# Fitting a nanobody to a CopC domain-containing protein

How can a binder grip a surface made mostly of loops, where hydrophobic side chains lie among charges of both signs and exposed backbone? Covering a greasy group pays, but covering a polar one costs energy unless it finds a new partner. That is the problem posed by this site on a CopC domain-containing protein from Paraburkholderia. All structures and binding effects described here are computed, and none has been measured.

Target sequence: MKPIDSSRLSPRASRAARVAAACATALAFSSIAFAHALPTSREPAPNATVSAPNQVTIHFSEPLEPAFSKITLTDANSGAAVAGTSEVDPQDKKTMHLAVQTLAPGRYTVHWNVVASDGHRTHGDYAFTVK

Starting nanobody: QLQLVESGGGLVQAGGSLRLSCTASGSVFAMGWFRQGPGKEREFVASIIVSSGRTYYVDSVKGRFTISRDNAKNTLYLQMNSLKSEDTAVYYCAAKQLVSGSLEDHWGKGTRVTVSS

Computed backbone of the complex, before any changes:
């Protein structure tokens, strides 16, 4: 005669509930992590095809520290750096501009690396195409 | 290559003061301090634009920390007053230098600050 362990049956019923709870916790945790500066709009837009712009503009969710925040641009085909100087907009601390000279037709990668005024650092990249 | 040499870190009681120094080996556009606490990402503390002398601080240190620079000695300072346990970190000197038409970030090796209760 083998006794049946009656406690073994309870944990099976909650597997779906544990997975759902884990998913909900992960989503809530992700929402709490937004204390960093992140792009809210980008001009040119990601993956856009545009006439040669004279600047790249990124609007951010938080005010930026101007000494250590930057935008740079590379030619996506050659990897070569494109000359240009970025600055935080003097009239809007959430906005950065990268002034560029005439861009030849091609694909370009924008790189941004910024410091929010609360001290957190963020970075990312995206691309656009010049026709 | 630009060299940044920090000094002045140490162990200090809460409520105490420390002064950090960083000497740069060449001309720089801006300098600043970042810090990395245990288990945390490196975060901005304070910066100064060399040409204008304008300063910027993270909110958590305003009124307690003062960034300054001796231009003749090419040396950056951080005066840290009213220190708290949350200020415990490795403090990194940072500089922005113009190299071949681009502004580049440079980092020191860091100096440790420990604030004890």
């Amino acid at each position: 005669m083998k006794p049946i362990d009656s406690s073994r049956l309870s944990p099976r019923a909650s597997r779906a509930a544990r997975v759902a709870a884990a998913c909900a916790t992960a989503l809530a945790f992700s929402s709490i992590a937004f204390a960093h500066a992140l792009p809210t709009s980008r001009e040119p837009a990601p993956n856009a095809t545009v006439s040669a712009p004279n600047q790249v503009t990124i609007h951010f969710s938080e005010p930026l520290e101007p000494a250590f925040s930057k935008i740079t641009l590379t030619d996506a085909n050659s990897g070569a750096a494109v000359a240009g100087t970025s600055e935080v907009d003097p009239q809007d601390k959430k906005t950065m501009h990268l002034a560029v000279q005439t861009l030849a037709p091609g694909r370009y990668t924008v790189h941004w690396n910024v410091v929010a005024s609360d001290g957190h650092r963020t970075h990312g990249d995206y691309a656009f195409t010049v026709k | 290559q630009l060299q940044l040499v920090e000094s002045g870190g140490g162990l200090v009681q809460a409520g105490g003061s420390l002064r950090l120094s960083c000497t740069a080996s060449g001309s720089v556009f801006a300098m600043g301090w970042f810090r990395q606490g245990p288990g945390k990402e490196r975060e901005f503390v304070a910066s100064i634009i060399v040409s204008s002398g304008r300063t910027y601080y993270v909110d958590s240190v305003k009124g307690r920390f003062t960034i300054s620079r001796d231009n003749a000695k090419n040396t950056l300072y951080l005066q840290m007053n009213s220190l708290k346990s949350e200020d415990t970190a490795v403090y990194y000197c940072a500089a922005k230098q113009l190299v071949s038409g681009s502004l580049e970030d440079h980092w020191g090796k860091g100096t440790r600050v420990t604030v004890s209760s």

Residues are numbered sequentially along each chain, not by an antibody scheme.

At the start, the binder's Phe34, Ser47, Ala94 and Lys96 surround the target's Phe68. Binder Phe44 forms a backbone hydrogen bond with target Gly119, and binder Asp105 makes salt bridges with target Lys70 and Arg121.

## Around target Ala81 and Phe68

How does Ser102Ile alter the interaction with the target? The predicted interaction is enhanced, and this mutant becomes the best design so far. Binder Ser102 has no lasting contact, whereas isoleucine rests against Ala81 in a target loop. A small hydrophobic contact in place of an idle polar group probably explains the gain.

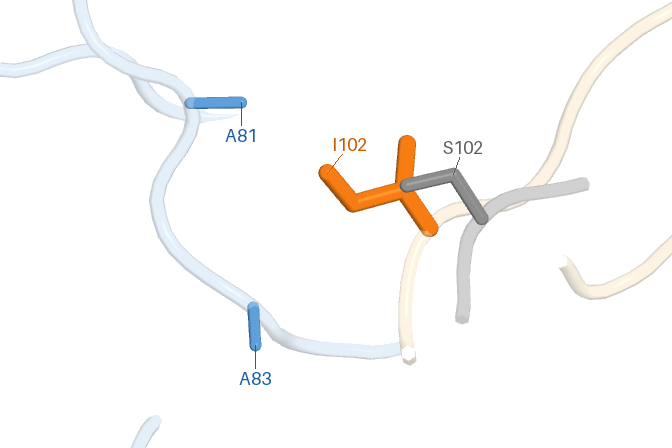
Ser102Ile beside target Ala81 and Ala83, with the old side chain gray, the new one orange and the target's residues blue. Only one of the repeated predictions is pictured each time, with dashes for its possible hydrogen bonds; only those that persist from model to model count as bonds in the text.

How would Ala95Arg affect binding? It is predicted to make little difference, and alanine stays. Either residue only grazes target Phe68, which suggests that the extra length is accommodated away from the ring. Binder Ile102 picks up a contact with target Ala83, to no evident benefit.

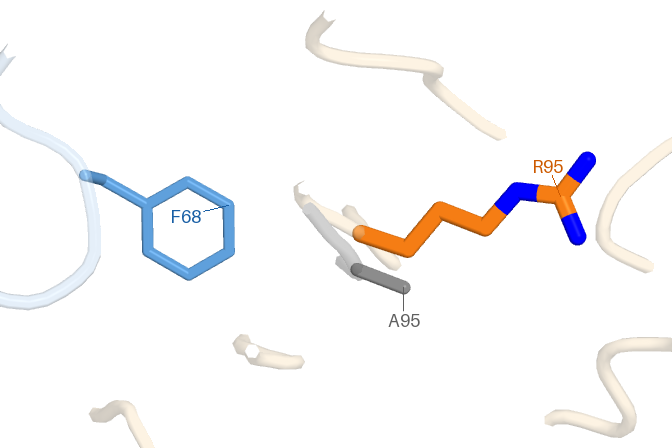
Ala95Arg, shown with target Phe68.

Is Ser47Asn good news, bad news or neither? Bad news: predicted binding suffers greatly, so serine stays. Binder Ser47 hydrogen-bonds to target Glu65 while lying against Phe68. The mutant cannot be placed reliably on the target, so its contacts are unknown, but the larger amide may not fit where the hydroxyl does.

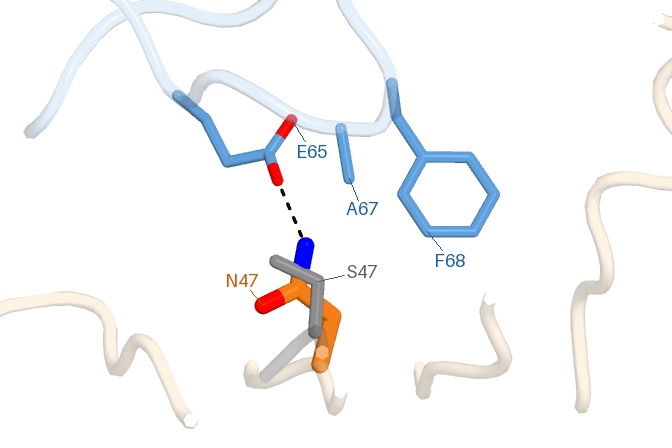
Ser47Asn, shown with target Glu65, Ala67 and Phe68.

True or false: compared with the best design so far, Ser100Phe changes binding very little? True, by prediction, and it is not kept. Binder Ser100 only brushes target Ala83, and phenylalanine finds no steady partner. A hydrophobic ring presumably helps only if it has something to cover.

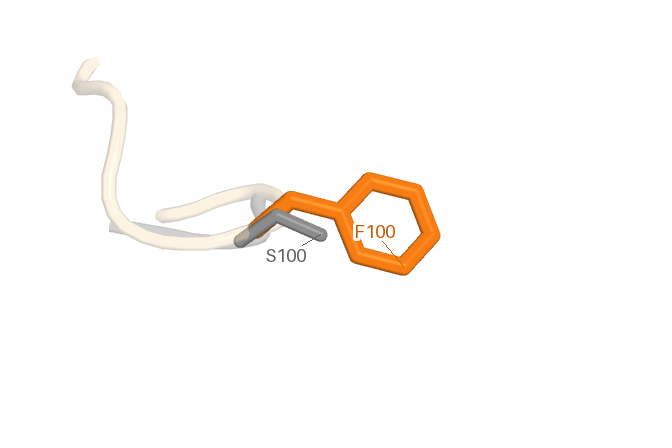
Close-up of Ser100Phe, with no target residue near enough to be drawn.

Is Ala94Met tolerated without loss of affinity? No, predicted affinity falls sharply, and alanine stays. The methyl group of binder Ala94 sits against target Phe68, while the mutant has no dependable bound arrangement. Methionine probably takes up room that the target's ring needs.

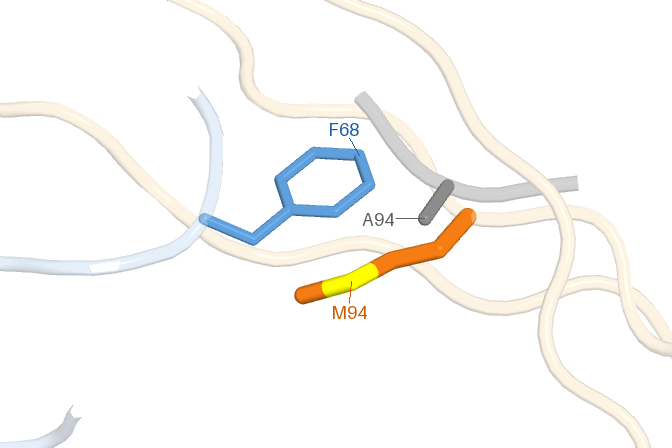
Ala94Met, shown with target Phe68.

## The patch at target Lys70, Thr85 and Ser86

Is binding gained or reduced with Leu98Val + Leu103Phe? Predicted binding is gained, and both changes are carried forward. The binder's leucines only skim the surface. Now Val98 settles against target Thr85, and Phe103 lies across target Lys70, Thr85 and Ser86. A broad ring may suit the carbon portions of these polar residues, though this mutant cannot divide the credit between its changes.

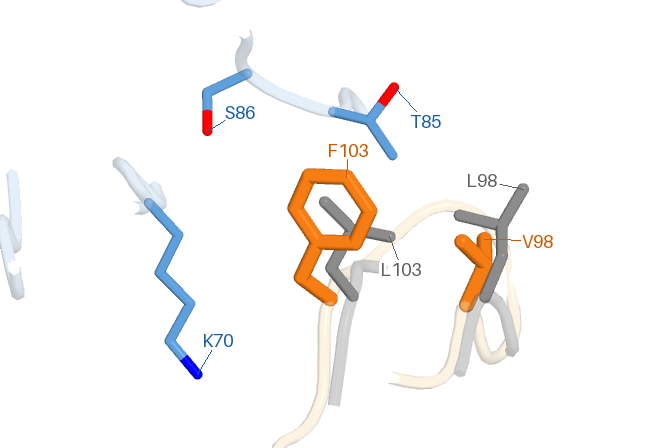
Leu98Val + Leu103Phe, shown with target Lys70, Thr85 and Ser86.

What does Asp105Ser do to the interaction? The modelled interaction is greatly diminished, so aspartate stays. In the best design so far, binder Asp105 forms a salt bridge with Lys70, on a target strand. Serine hardly reaches that lysine, and binder Phe103 loses contact with it too. The carboxylate may both pair with the charge and hold the flexible lysine against the ring.

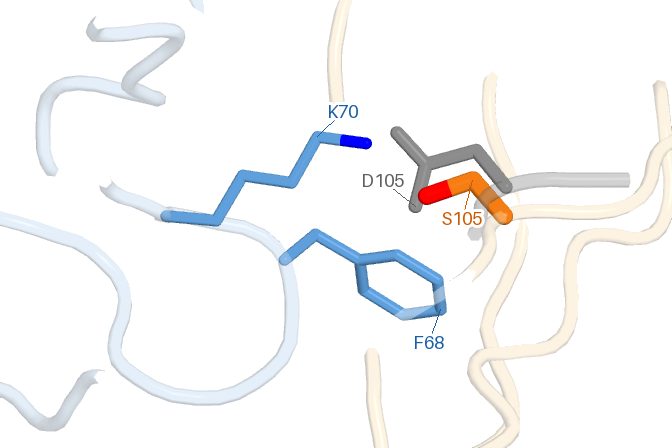
Asp105Ser, shown with target Phe68 and Lys70.

How would Phe103Asn + Asp105Pro change the interaction? It is predicted to weaken it severely, and neither change is kept. Binder Asn103 retains none of the ring's contacts, and Pro105 touches target Phe68 but cannot form the salt bridge to Lys70. The binder shifts: its Phe34 leaves target Val115 and Arg121, and its Lys96 loses a hydrogen bond to the backbone of target Ser69. Either change, or both, could be responsible.

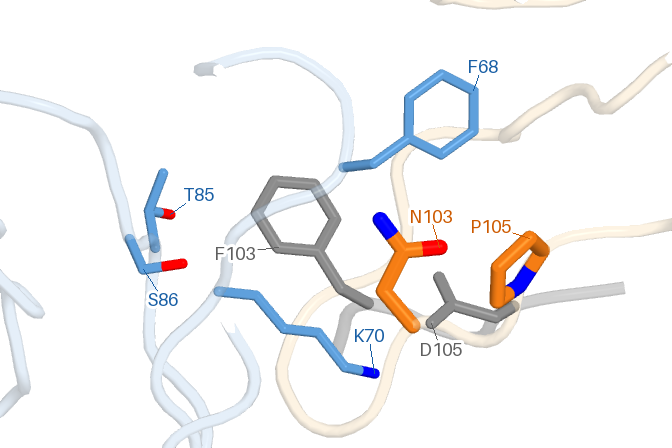
Phe103Asn + Asp105Pro, shown with target Phe68, Lys70, Thr85 and Ser86.

What sort of news is Phe103Tyr for binding? Bad news: predicted binding suffers, and phenylalanine stays. Tyrosine still touches target Ser86 and adds a hydrogen bond to its backbone, but gives up the packing against Lys70 and Thr85. Satisfying the hydroxyl seems to draw the ring out of a better position.

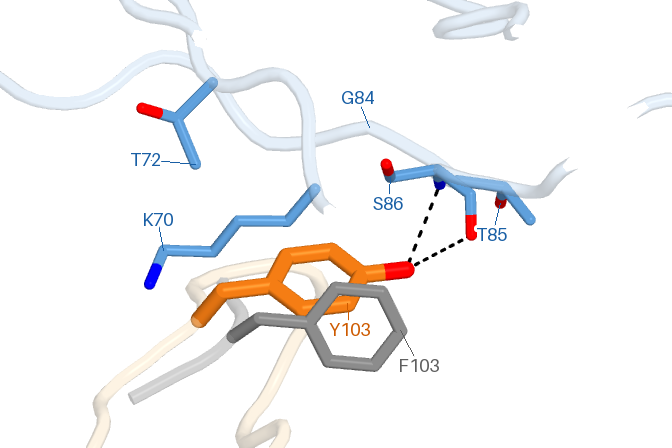
Phe103Tyr, shown with target Lys70, Thr72, Gly84, Thr85 and Ser86.

## Target Ala67 to Lys70 and their surroundings

True or false: Lys96Arg changes binding very little? False; predicted binding improves, and arginine joins the best design so far. Binder Lys96 lies against target Phe68 and hydrogen-bonds to the backbone of Ala67 and Ser69. Arginine preserves these contacts, adds a hydrogen bond to the Phe68 backbone and touches target Lys70. Binder Ala30 also comes to rest on Phe68. Arginine's flat, donor-rich tip probably suits the loop's carbonyls well enough to offset the like charge of Lys70 nearby.

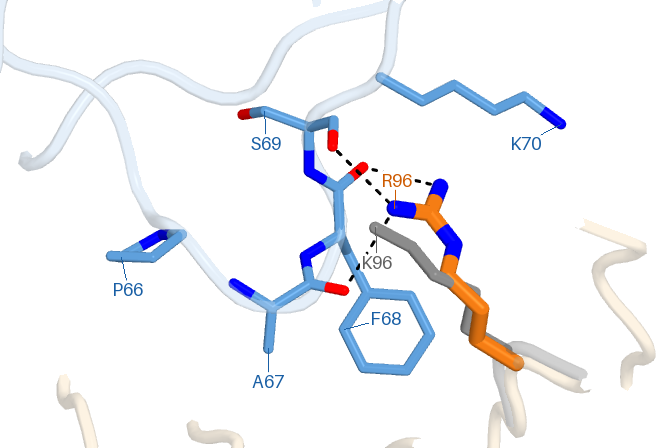
Lys96Arg, shown with target Pro66, Ala67, Phe68, Ser69 and Lys70.

Is Ala30Gly + Phe103Leu tolerated without loss of affinity? No, much predicted affinity is lost, and both changes are dropped. Without its methyl group, binder position 30 scarcely meets target Phe68. Leu103 reaches target Lys70 but no longer covers Thr85 or Ser86. Target Arg121 also loses its contact with binder Trp107, although it is relieved of the like charge of binder Arg42. Thinner packing is a plausible cause, but neither change can be singled out.

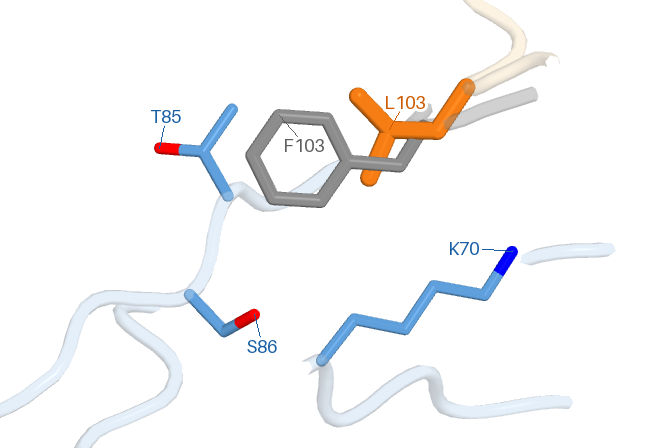
Phe103Leu, shown with target Lys70, Thr85 and Ser86.

Is binding gained or reduced with Arg96Tyr? Computed binding is greatly reduced, so arginine stays. Tyrosine still lies against target Phe68 and Lys70 and removes the charge repulsion, but the hydrogen bonds to the loop's backbone vanish. The binder moves, carrying its Phe34 from target Phe68, Val115 and Arg121 over to Asp118 and Gly119. Those hydrogen bonds appear to keep the interface aligned.

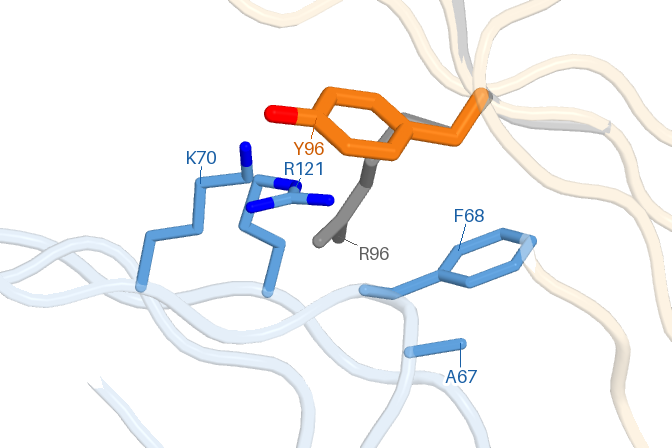
Arg96Tyr with target Ala67, Phe68, Lys70 and Arg121, the old binder being laid onto the new pose.

How does Ala30Ser + Arg96Asp alter the interaction? The predicted interaction is much diminished, and neither change is kept. Binder Ser30 stays against target Phe68, touches Ala67 and hydrogen-bonds to its backbone, while Asp96 forms a salt bridge with target Arg121. Yet Arg96's bonds to the loop are gone, and the binder shifts, displacing its Phe34 as before. New polar contacts apparently cannot make up for that, though the serine's own effect is unknown.

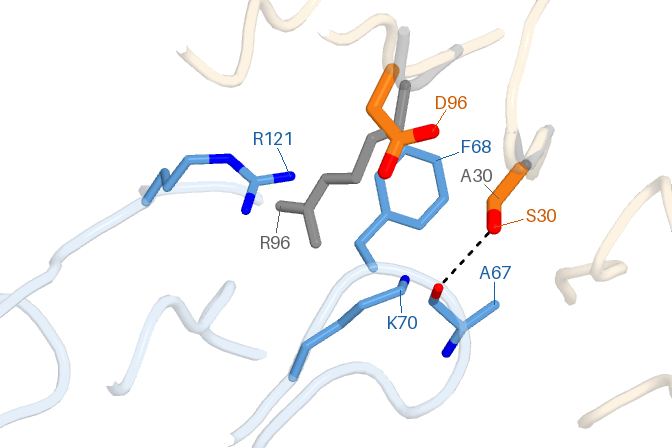
Ala30Ser + Arg96Asp with target Ala67, Phe68, Lys70 and Arg121, the old binder being laid onto the new pose.

How would Gly32Val + Ala95Ile affect binding? It is expected to weaken it greatly, and both changes are dropped. Binder Val32 presses against target Phe68, which glycine only grazes, while position 95 remains marginal. Meanwhile binder Ser47 loses its contact with Phe68, and binder Phe103 with target Ser86. The added bulk may disturb a close fit, but the changes are not tested separately.

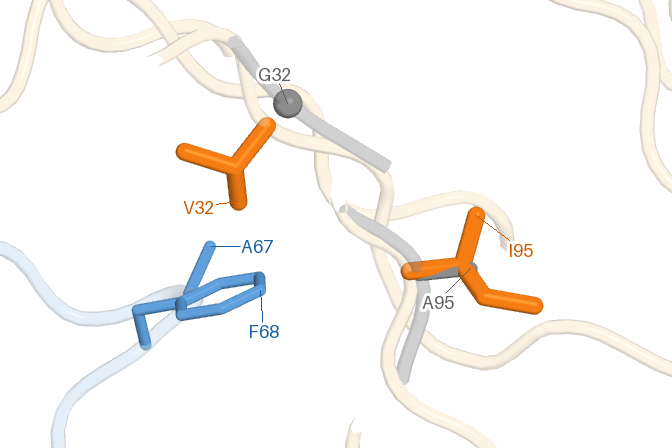
Gly32Val + Ala95Ile, shown with target Ala67 and Phe68.

Is Gln97Glu good news, bad news or neither? Neither: predicted binding is about the same, and glutamine stays. Neither side chain at binder position 97 keeps contact with the target, so the new charge probably has little to act on.

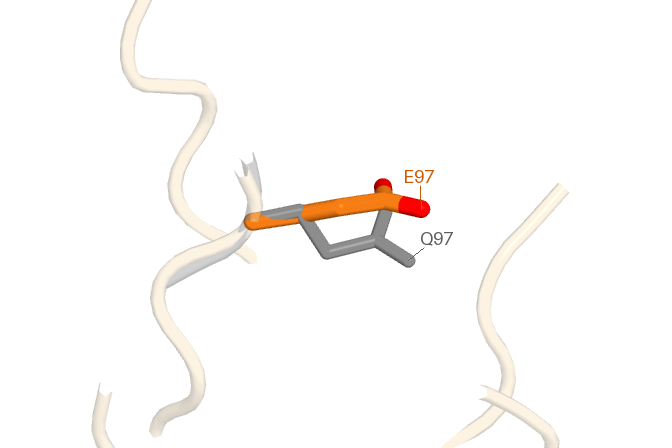
Close-up of Gln97Glu, with no target residue near enough to be drawn.

## The whole interface

The best design overall carries Lys96Arg + Leu98Val + Ser102Ile + Leu103Phe. It is predicted to bind far better than the starting nanobody, and its interface is modelled with confidence.

Final sequence: QLQLVESGGGLVQAGGSLRLSCTASGSVFAMGWFRQGPGKEREFVASIIVSSGRTYYVDSVKGRFTISRDNAKNTLYLQMNSLKSEDTAVYYCAARQVVSGIFEDHWGKGTRVTVSS

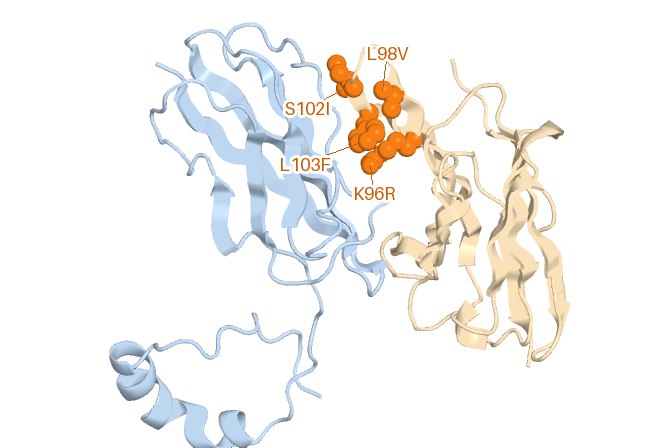
The final complex, with the target pale blue, the binder pale orange and the side chains that differ from the start as orange spheres.

The predictions favor a snug enclosure for target Phe68, with binder Ser47 and Ala94 kept small. Ala30 and Gly32 also seem worth keeping, although each is changed only as part of a pair. Binder Phe34 and Phe44 supply further contacts but are never varied.

At binder position 96, they favor arginine, which donates hydrogen bonds to the target backbone from Ala67 to Ser69. They favor aspartate at 105 to pair with target Lys70, phenylalanine at 103 to span Lys70, Thr85 and Ser86, and hydrophobic isoleucine at 102 to meet Ala81. Binder Val98 adds packing against target Thr85, though its separate worth is unknown.

The changes tried singly at binder positions 95, 97 and 100 make little predicted difference. The predictions argue against crowding target Phe68, removing the salt bridge to Lys70, or trading broad packing and bonds to the loop's backbone for an isolated new polar contact.